Researcher: The target is a lipocalin-like domain-containing protein from Weeksellaceae.

Target sequence: MKTKLLGLSILISALFSAQKLDSKMIGCWKGTETDQQMEGMSKYWISCRQDDGKSILLFIALRDGEVIQQSTENGKWWTKDGKYYELHDYDGITDVYNYKLVGDNKVEYRSVELFGKPDTSYVFSDERIIETRKK

Starting minibinder sequence: MVNVDELELLGEREIEVKGKKFIYGVFKTDEPEETIYYIVKKKDDGEYDEERAYSFPFDKDTKFSDETIKNLPLPLMELILEGELSQ

A model of the two together, with the target as the first chain:
């Protein structure tokens, strides 16, 4: 029995939590993407990133007006060398994107790695949610 | 599906998209480890459309304010309505 595996897992997690965060990526962002993966499929999301590296993704996918997926996903995020990393807690997989801020309130992304595999074909953007609403 | 009689109503919100007005109820319930927010469209007959409700659970240790969290469903509904009305 190898008890060192548990200790190594804890150490690896601590190393990831020490990674840098681009402070301009903090906050809540909204986006939409249609027809890129399947005609008639529309995706809508809110992505919130905290200054402690935690993230929350609110995601809805519709096909022909019907909800086919609705989820809230907890995760972790960080940035390094112009790349945005998004770790999904539910499966432990990190998606990797090249990202570019366009002004202060828009981010453009291109995938680098999806589902643990290289994939540079997925592009999208989102826009900062500015909290001006009450009630 | 939801039963709005079992949820706490926080208020109603009006959204206007492409000249059309829509009313949504924002509801919540508290669970041991999360607060769940629901946004439910109000139909033309004044009843909530319980078959088309969206739920948004948030861990209670989140650093986002309650005001931020309870208002997040509105931008999402605006996006969805814009997409649906463009079809």
């Amino acid at each position: 029995m190898k008890t060192k595996l548990l200790g190594l897992s804890i150490l690896i997690s601590a190393l990831f939590s020490a990674q840098k965060l681009d402070s301009k990526m903090i906050g809540c962002w909204k986006g939409t993407e249609t027809d890129q993966q399947m005609e008639g499929m529309s995706k809508y999301w809110i992505s919130c990133r905290q200054d402690d590296g935690k993230s929350i993704l609110l995601f809805i996918a519709l096909r022909d007006g019907e909800v086919i997926q609705q989820s809230t996903e907890n995760g972790k995020w960080w940035t390094k060398d112009g790349k945005y990393y998004e770790l999904h807690d539910y499966d432990g997989i990190t998606d990797v994107y090249n990202y570019k801020l366009v002004g202060d309130n828009k981010v453009e992304y291109r995938s680098v790695e999806l589902f643990g595999k290289p994939d540079t074909s997925y592009v999208f953007s989102d826009e900062r949610i500015i909290e001006t609403r009450k009630k | 599906m939801v039963n709005v009689d079992e949820l706490e109503l926080l208020g109603e919100r009006e959204i206007e998209v492409k000249g059309k007005k829509f009313i949504y109820g924002v509801f919540k319930t508290d669970e041991p480890e999360e607060t769940i927010y629901y946004i439910v469209k109000k139909k033309d007959d004044g009843e909530y459309d319980e078959e088309r409700a969206y739920s948004f659970p948030f861990d209670k240790d989140t650093k986002f304010s309650d005001e931020t969290i309870k208002n997040l469903p509105l931008p999402l509904m605006e996006l969805i309505l814009e997409g649906e009305l463009s079809q």

Modeller: Every structure and effect here is predicted, and none comes from a measurement.

Researcher: The first variant is L76A, in the binder's helix. L76 rests against target residues Y44, W45, I46 and I60. What does alanine do there?

Modeller: It brings a large predicted loss, so the starting design remains the parent sequence. The binder can no longer be placed reliably on the target. Leucine probably anchors the helix on this hydrophobic stretch of sheet, and a methyl group is too short to take its place.

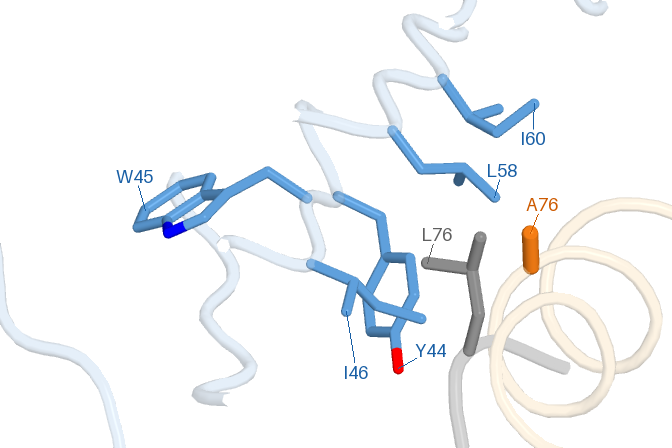
L76A with target Y44, W45, I46, L58 and I60, showing the old side chain in gray, the new one in orange and target residues in blue. Each close-up shows one of several predicted models, with close polar atoms joined by dashes; a bond that most other predictions lack is treated as absent in the text.

Researcher: Y54, in the binder's fourth strand, lies against target I60, V67 and Q70. How does Y54L fare?

Modeller: It is predicted to bind better and becomes the parent sequence. Leucine keeps only the contact with target I60. Nearby, binder F58 reaches target T72, while binder T62 and K63 lose hydrogen bonds to target Q50. A smaller hydrophobic side chain may let the strand settle more comfortably.

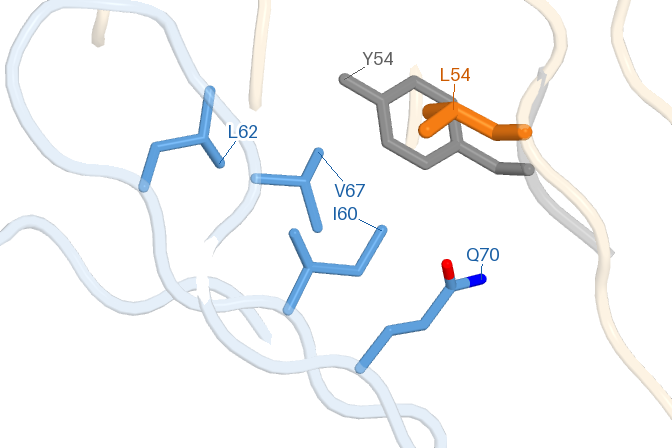
Y54L beside target I60, L62, V67 and Q70.

Researcher: What about I80V? That helix isoleucine touches target Y44 and I60.

Modeller: The predicted effect is positive, and I80V joins Y54L in the parent sequence. Valine keeps both partners and adds target L62, and binder Q87 forms a hydrogen bond to target S42, although binder L54 and F56 leave target I60. The shorter branched side chain perhaps seats this end of the helix better.

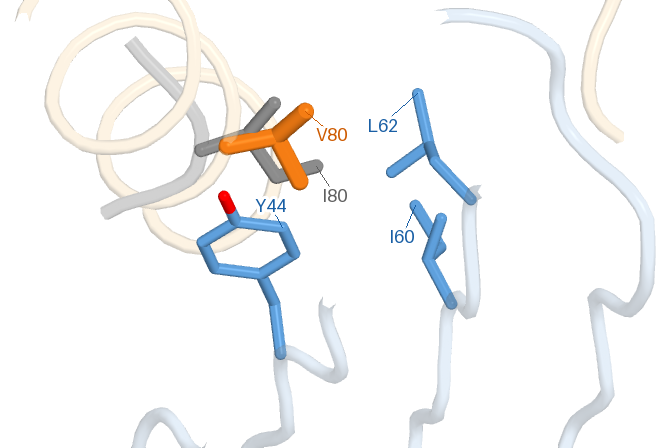
I80V with target Y44, I60 and L62.

Researcher: Further along the helix, G83 only grazes target Y44. What happens with G83Y?

Modeller: That variant is far inferior by the score, so glycine stays. Tyrosine does meet target S42 and Y44, but binder L72 loses target L58, binder L79 loses target T32, and polar contacts rearrange elsewhere. The bulky ring seems to make its own contacts at the cost of shifting the helix.

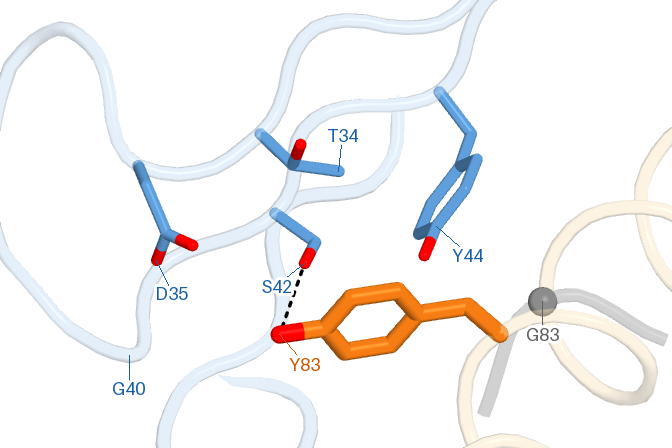
G83Y among target T34, D35, G40, S42 and Y44.

Researcher: Binder loop residue F64 sits against target C48, Q50 and I56, with a backbone hydrogen bond to Q50. How does F64H compare?

Modeller: It is predicted to bind worse and is set aside. Histidine makes no lasting contact with the target, and binder L72 comes away from target L58. Its smaller, more polar ring is probably a poor match for this largely nonpolar patch.

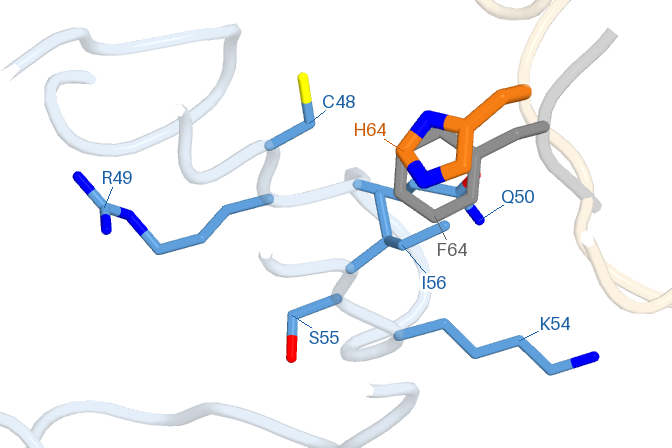
F64H near target C48, Q50 and I56.

Researcher: In the binder's fourth strand, F56 leans on target L58. What is the prediction for F56R?

Modeller: A large predicted loss, which leaves the parent sequence as it is. Arginine lies against target Q70 instead, and binder S55 loses its backbone hydrogen bond to that residue. Binder V80 and Q87 also part from target I60 and S42, respectively. The charged side chain likely avoids the hydrophobic surface and disturbs the strand's alignment.

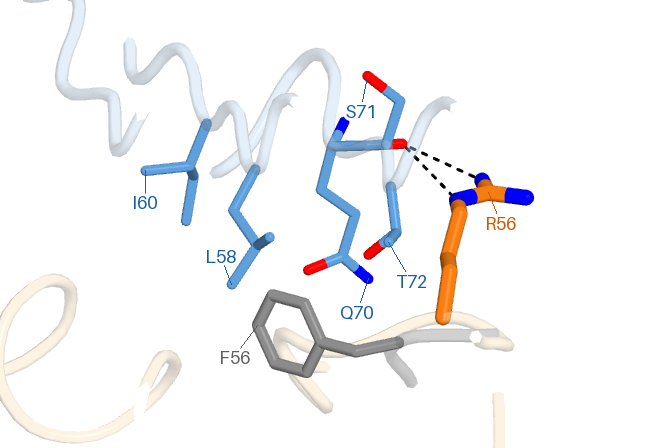
F56R with target L58, I60, Q70, S71 and T72.

Researcher: Back at binder F64, with its ring on target C48, Q50 and I56, what does F64A do?

Modeller: The edit is predicted to be harmful and is not kept. Alanine just brushes target Q50, and binder L72 again loses target L58. This suggests that being nonpolar is not enough, and that the side chain also needs the bulk to reach the sheet.

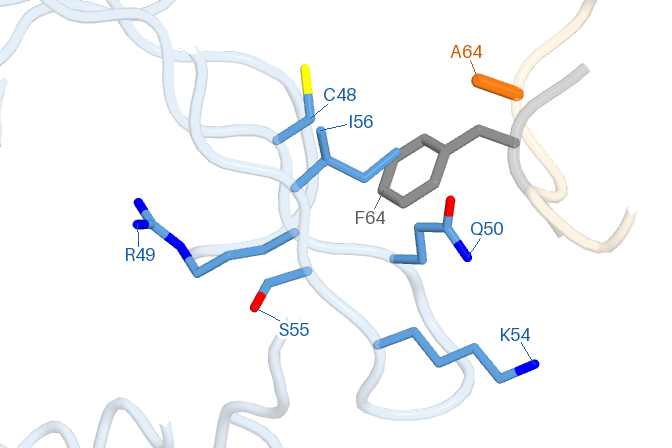
F64A beside target C48, Q50 and I56.

Researcher: And F64M, replacing the same ring against target C48, Q50 and I56?

Modeller: Its predicted effect is negative, so phenylalanine stays. Methionine reaches the same target residues, though the backbone hydrogen bond to Q50 disappears and binder V80 loses target I60. Taken with histidine and alanine, this hints that the site prefers a broad, rigid, hydrophobic ring, which a flexible chain imitates only in part.

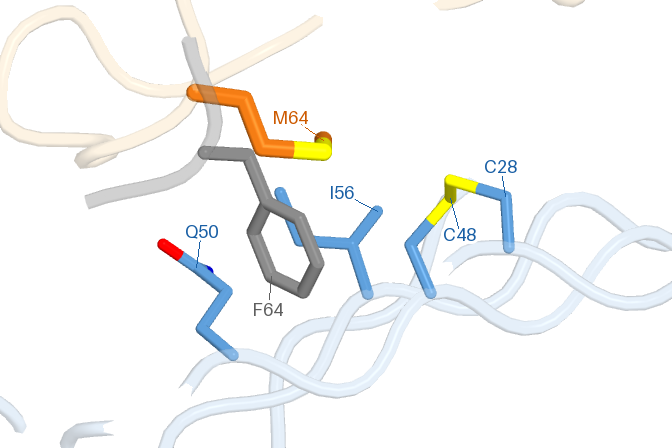
F64M with target C28, C48, Q50 and I56, the old binder overlaid on the new pose.

Researcher: Binder helix residue E84 hydrogen-bonds to target S42 and Y44 and lies along Y44 and L62. How does E84F do?

Modeller: It is inferior by the score and is dropped. Phenylalanine only skims target Y44 and G65, and binder Q87 loses its hydrogen bond to target S42. Glutamate probably suits this spot because its carboxylate accepts hydrogen bonds from hydroxyl groups while its stem supplies packing. A phenyl ring cannot replace those bonds.

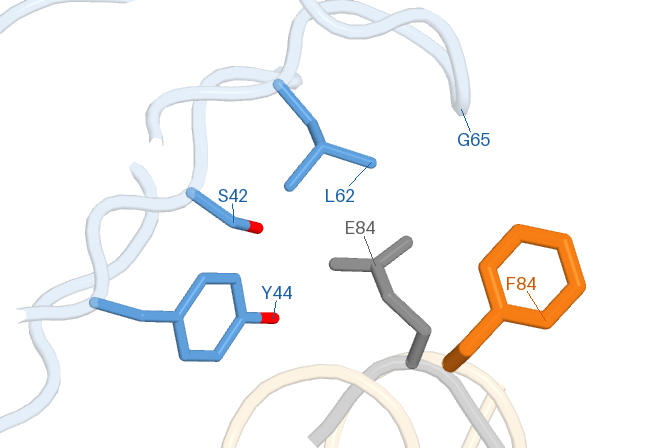
E84F among target S42, Y44, L62 and G65.

Researcher: F58Y adds a hydroxyl to a binder strand residue that contacts target I56 and L58. What follows?

Modeller: Predicted binding is about the same, and the parent sequence keeps F58. Tyrosine holds both contacts and adds target T72, which binder P57 gives up. Binder F64 also loses its backbone hydrogen bond to target Q50. The ring common to both residues presumably does the useful work.

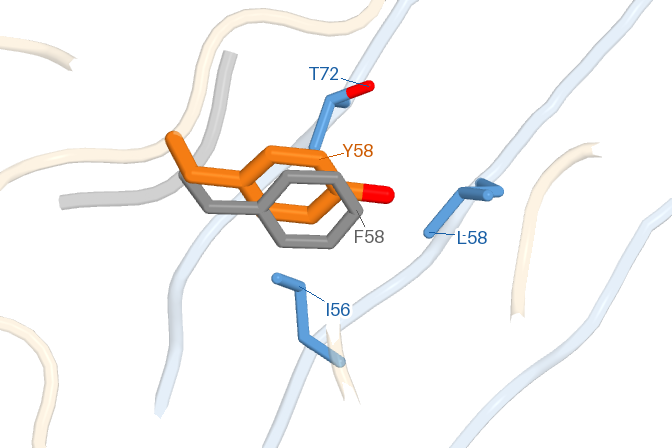
F58Y with target I56, L58 and T72.

Researcher: P73, in the binder's helix, has only a glancing contact with target L58. What about P73L?

Modeller: This is a predicted gain, making the parent sequence Y54L/P73L/I80V. Leucine itself still hardly reaches target L58. However, binder L54 now meets target I60 and V67, and binder F56 meets I60 too, while hydrogen bonds from binder D59 and F64 to target N74 and Q50 are lost. The benefit may be indirect: replacing a rigid proline could relax the helix and improve hydrophobic packing along the strand.

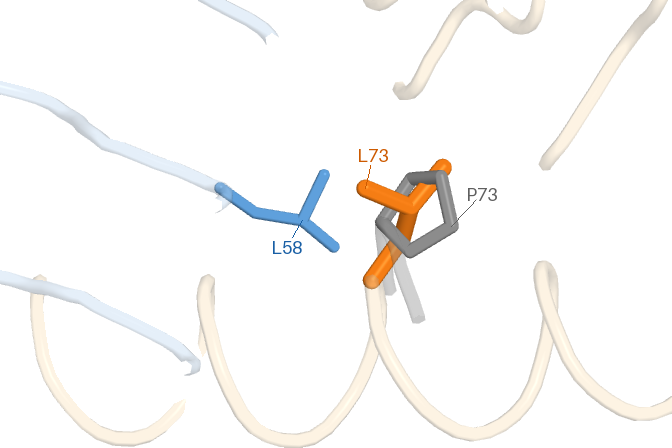
P73L near target L58.

Researcher: Binder loop residue A53 is just within reach of target Q70. How does A53E compare?

Modeller: It is level by the score and is not carried forward. Glutamate has the same faint contact with target Q70, and binder V80 slips off target I60. The added charge appears to find no partner at this edge of the interface.

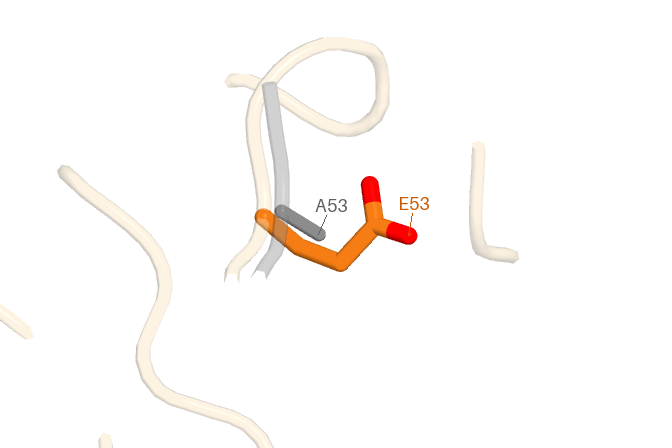
A53E, with no target residue close enough to draw.

Researcher: In the current parent sequence, strand residue D59 only brushes target N74. What does D59N do?

Modeller: The predicted effect is neutral, so aspartate stays. Asparagine touches target N74 just as lightly, and the other contacts hold. The negative charge apparently contributes little here.

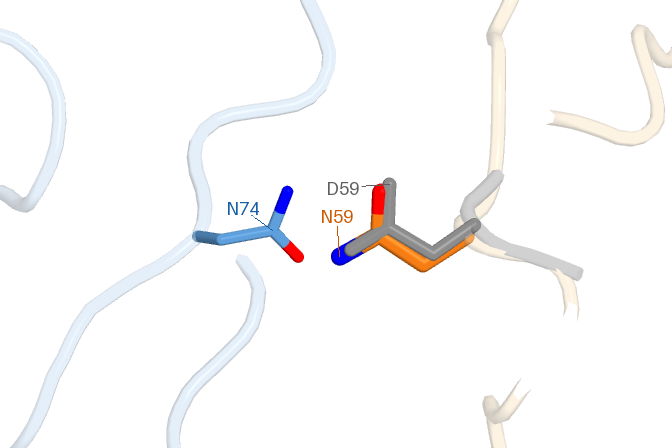
D59N beside target N74.

Researcher: K70E reverses a charge in the binder's helix, where lysine has no persistent contact with the target. What is the result?

Modeller: It is predicted to be harmless, with no advantage, and is not adopted. Glutamate also stays clear of the target. Binder L79 picks up target Y44, while binder L76, V80 and E84 each shed some packing. Position 70 probably lies too far outside the interface for its charge to matter.

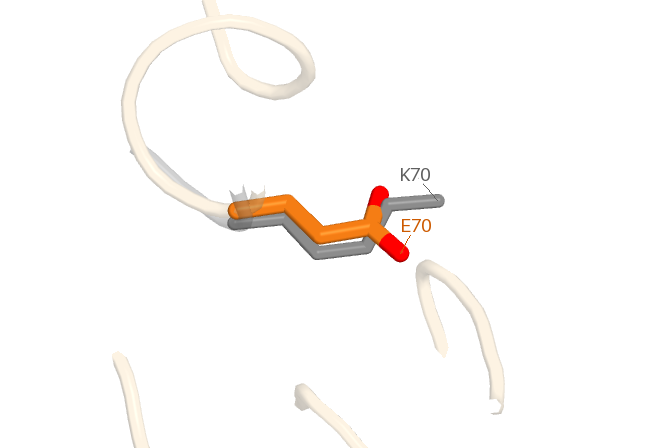
K70E, with no target residue near enough to show.

Researcher: What if binder D59, with its slight contact to target N74, is changed by D59R?

Modeller: The variant is predicted to bind about as well as the parent sequence, which stands. Arginine lies against target N74 and forms a salt bridge with target D89. That pairing may only repay the cost of shedding water and ordering a long side chain. Negative, neutral and positive residues all fare alike here.

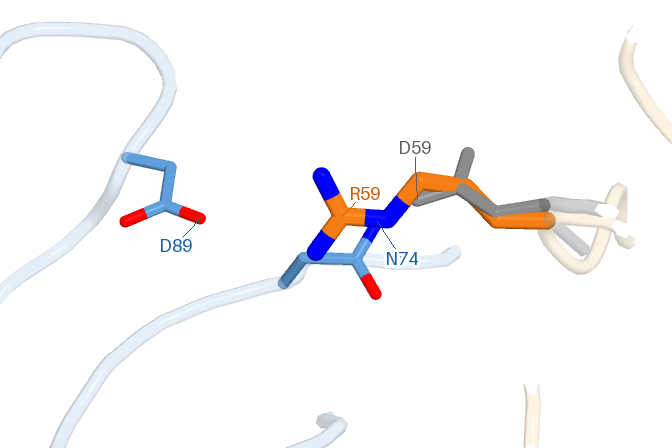
D59R with target N74 and D89.

Researcher: Binder helix residue N71 makes marginal contact with target E131. How does N71E fare?

Modeller: There is no clear predicted gain or loss, and asparagine is retained. Glutamate has no stable target contact, and binder V80 and E84 lose packing on target I60 and Y44, respectively. The new carboxylate can presumably stay in solvent, away from the like charge on target E131.

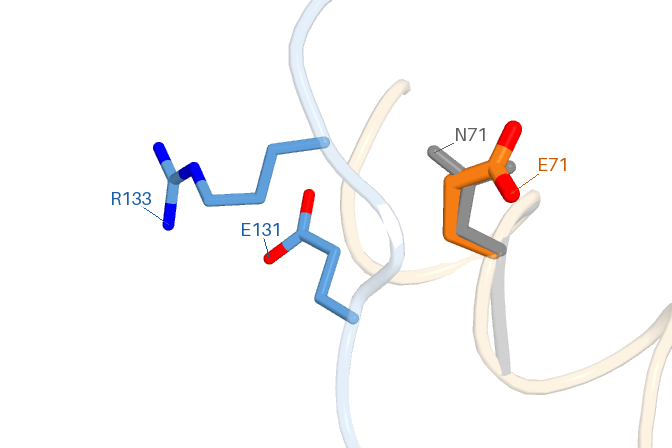
N71E near target E131 and R133.

Researcher: Binder L76 now nestles among target Y44, W45, I46, L58 and I60. What does L76S do?

Modeller: It is predicted to bind far worse, so leucine stays. As with alanine, no dependable bound arrangement emerges. Serine is polar and alanine is not, but both are small, which points to the loss of hydrophobic bulk as the likely shared cause.

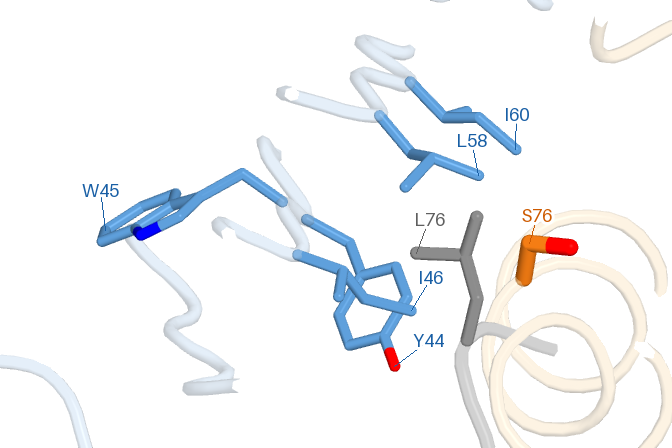
L76S among target Y44, W45, I46, L58 and I60.

Researcher: And N71A, shortening the binder asparagine that grazes target E131?

Modeller: The variant roughly ties with the parent sequence by the score and is not kept. Alanine has no consistent target contact, and binder L76, V80 and E84 each lose some packing. Together with N71E, this suggests that the side chain at 71 adds little to the interface.

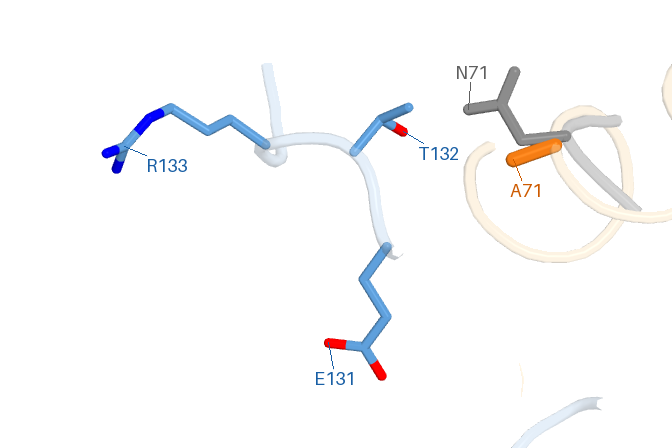
N71A near target E131, T132 and R133.

Researcher: Which design is best overall?

Modeller: Y54L/P73L/I80V, which is far superior to the starting design by the score and has a confidently predicted interface.

Its sequence is: MVNVDELELLGEREIEVKGKKFIYGVFKTDEPEETIYYIVKKKDDGEYDEERALSFPFDKDTKFSDETIKNLLLPLMELVLEGELSQ

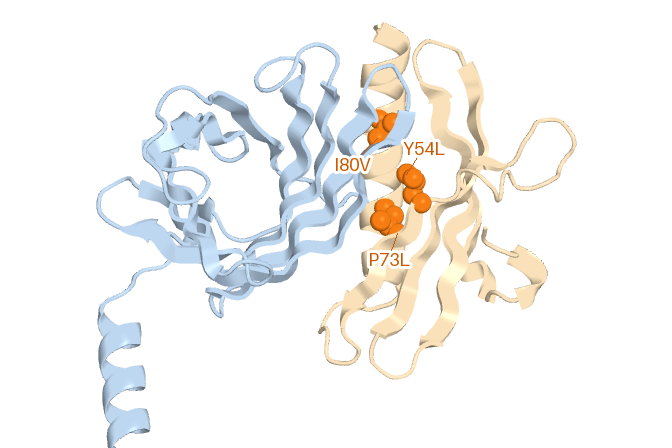
The whole final complex, with the target in pale blue, the binder in pale orange and the side chains that differ from the start as orange spheres.

Researcher: What does this target want from a binder?

Modeller: The predictions favor a fitted hydrophobic surface over the target's sheet, around Y44, I46, I56, L58 and I60. On the binder's helix, that means leucine at 76 as the apparent anchor, flanked by L72 and L79, with valine preferred to isoleucine at 80 and leucine to proline at 73. On the binder's strand, they favor leucine over tyrosine at 54, phenylalanine at 56, and either phenylalanine or tyrosine at 58. In the loop, phenylalanine at 64 covers target C48, Q50 and I56.

Polar contacts border that core. Binder S55 and P57 make backbone hydrogen bonds to target Q70 and T72, binder K63 pairs with target Q50 and D51, and binder E84 hydrogen-bonds to target Y44.

The predictions argue most strongly against small residues at binder position 76, arginine at 56 and a bulky ring at 83. They also disfavor giving up the phenyl ring at 64 or putting one at 84. The charge changes at 53, 59, 70 and 71 make little difference, even when a salt bridge forms, so the fit of the hydrophobic core appears to matter more than extra contacts at its rim.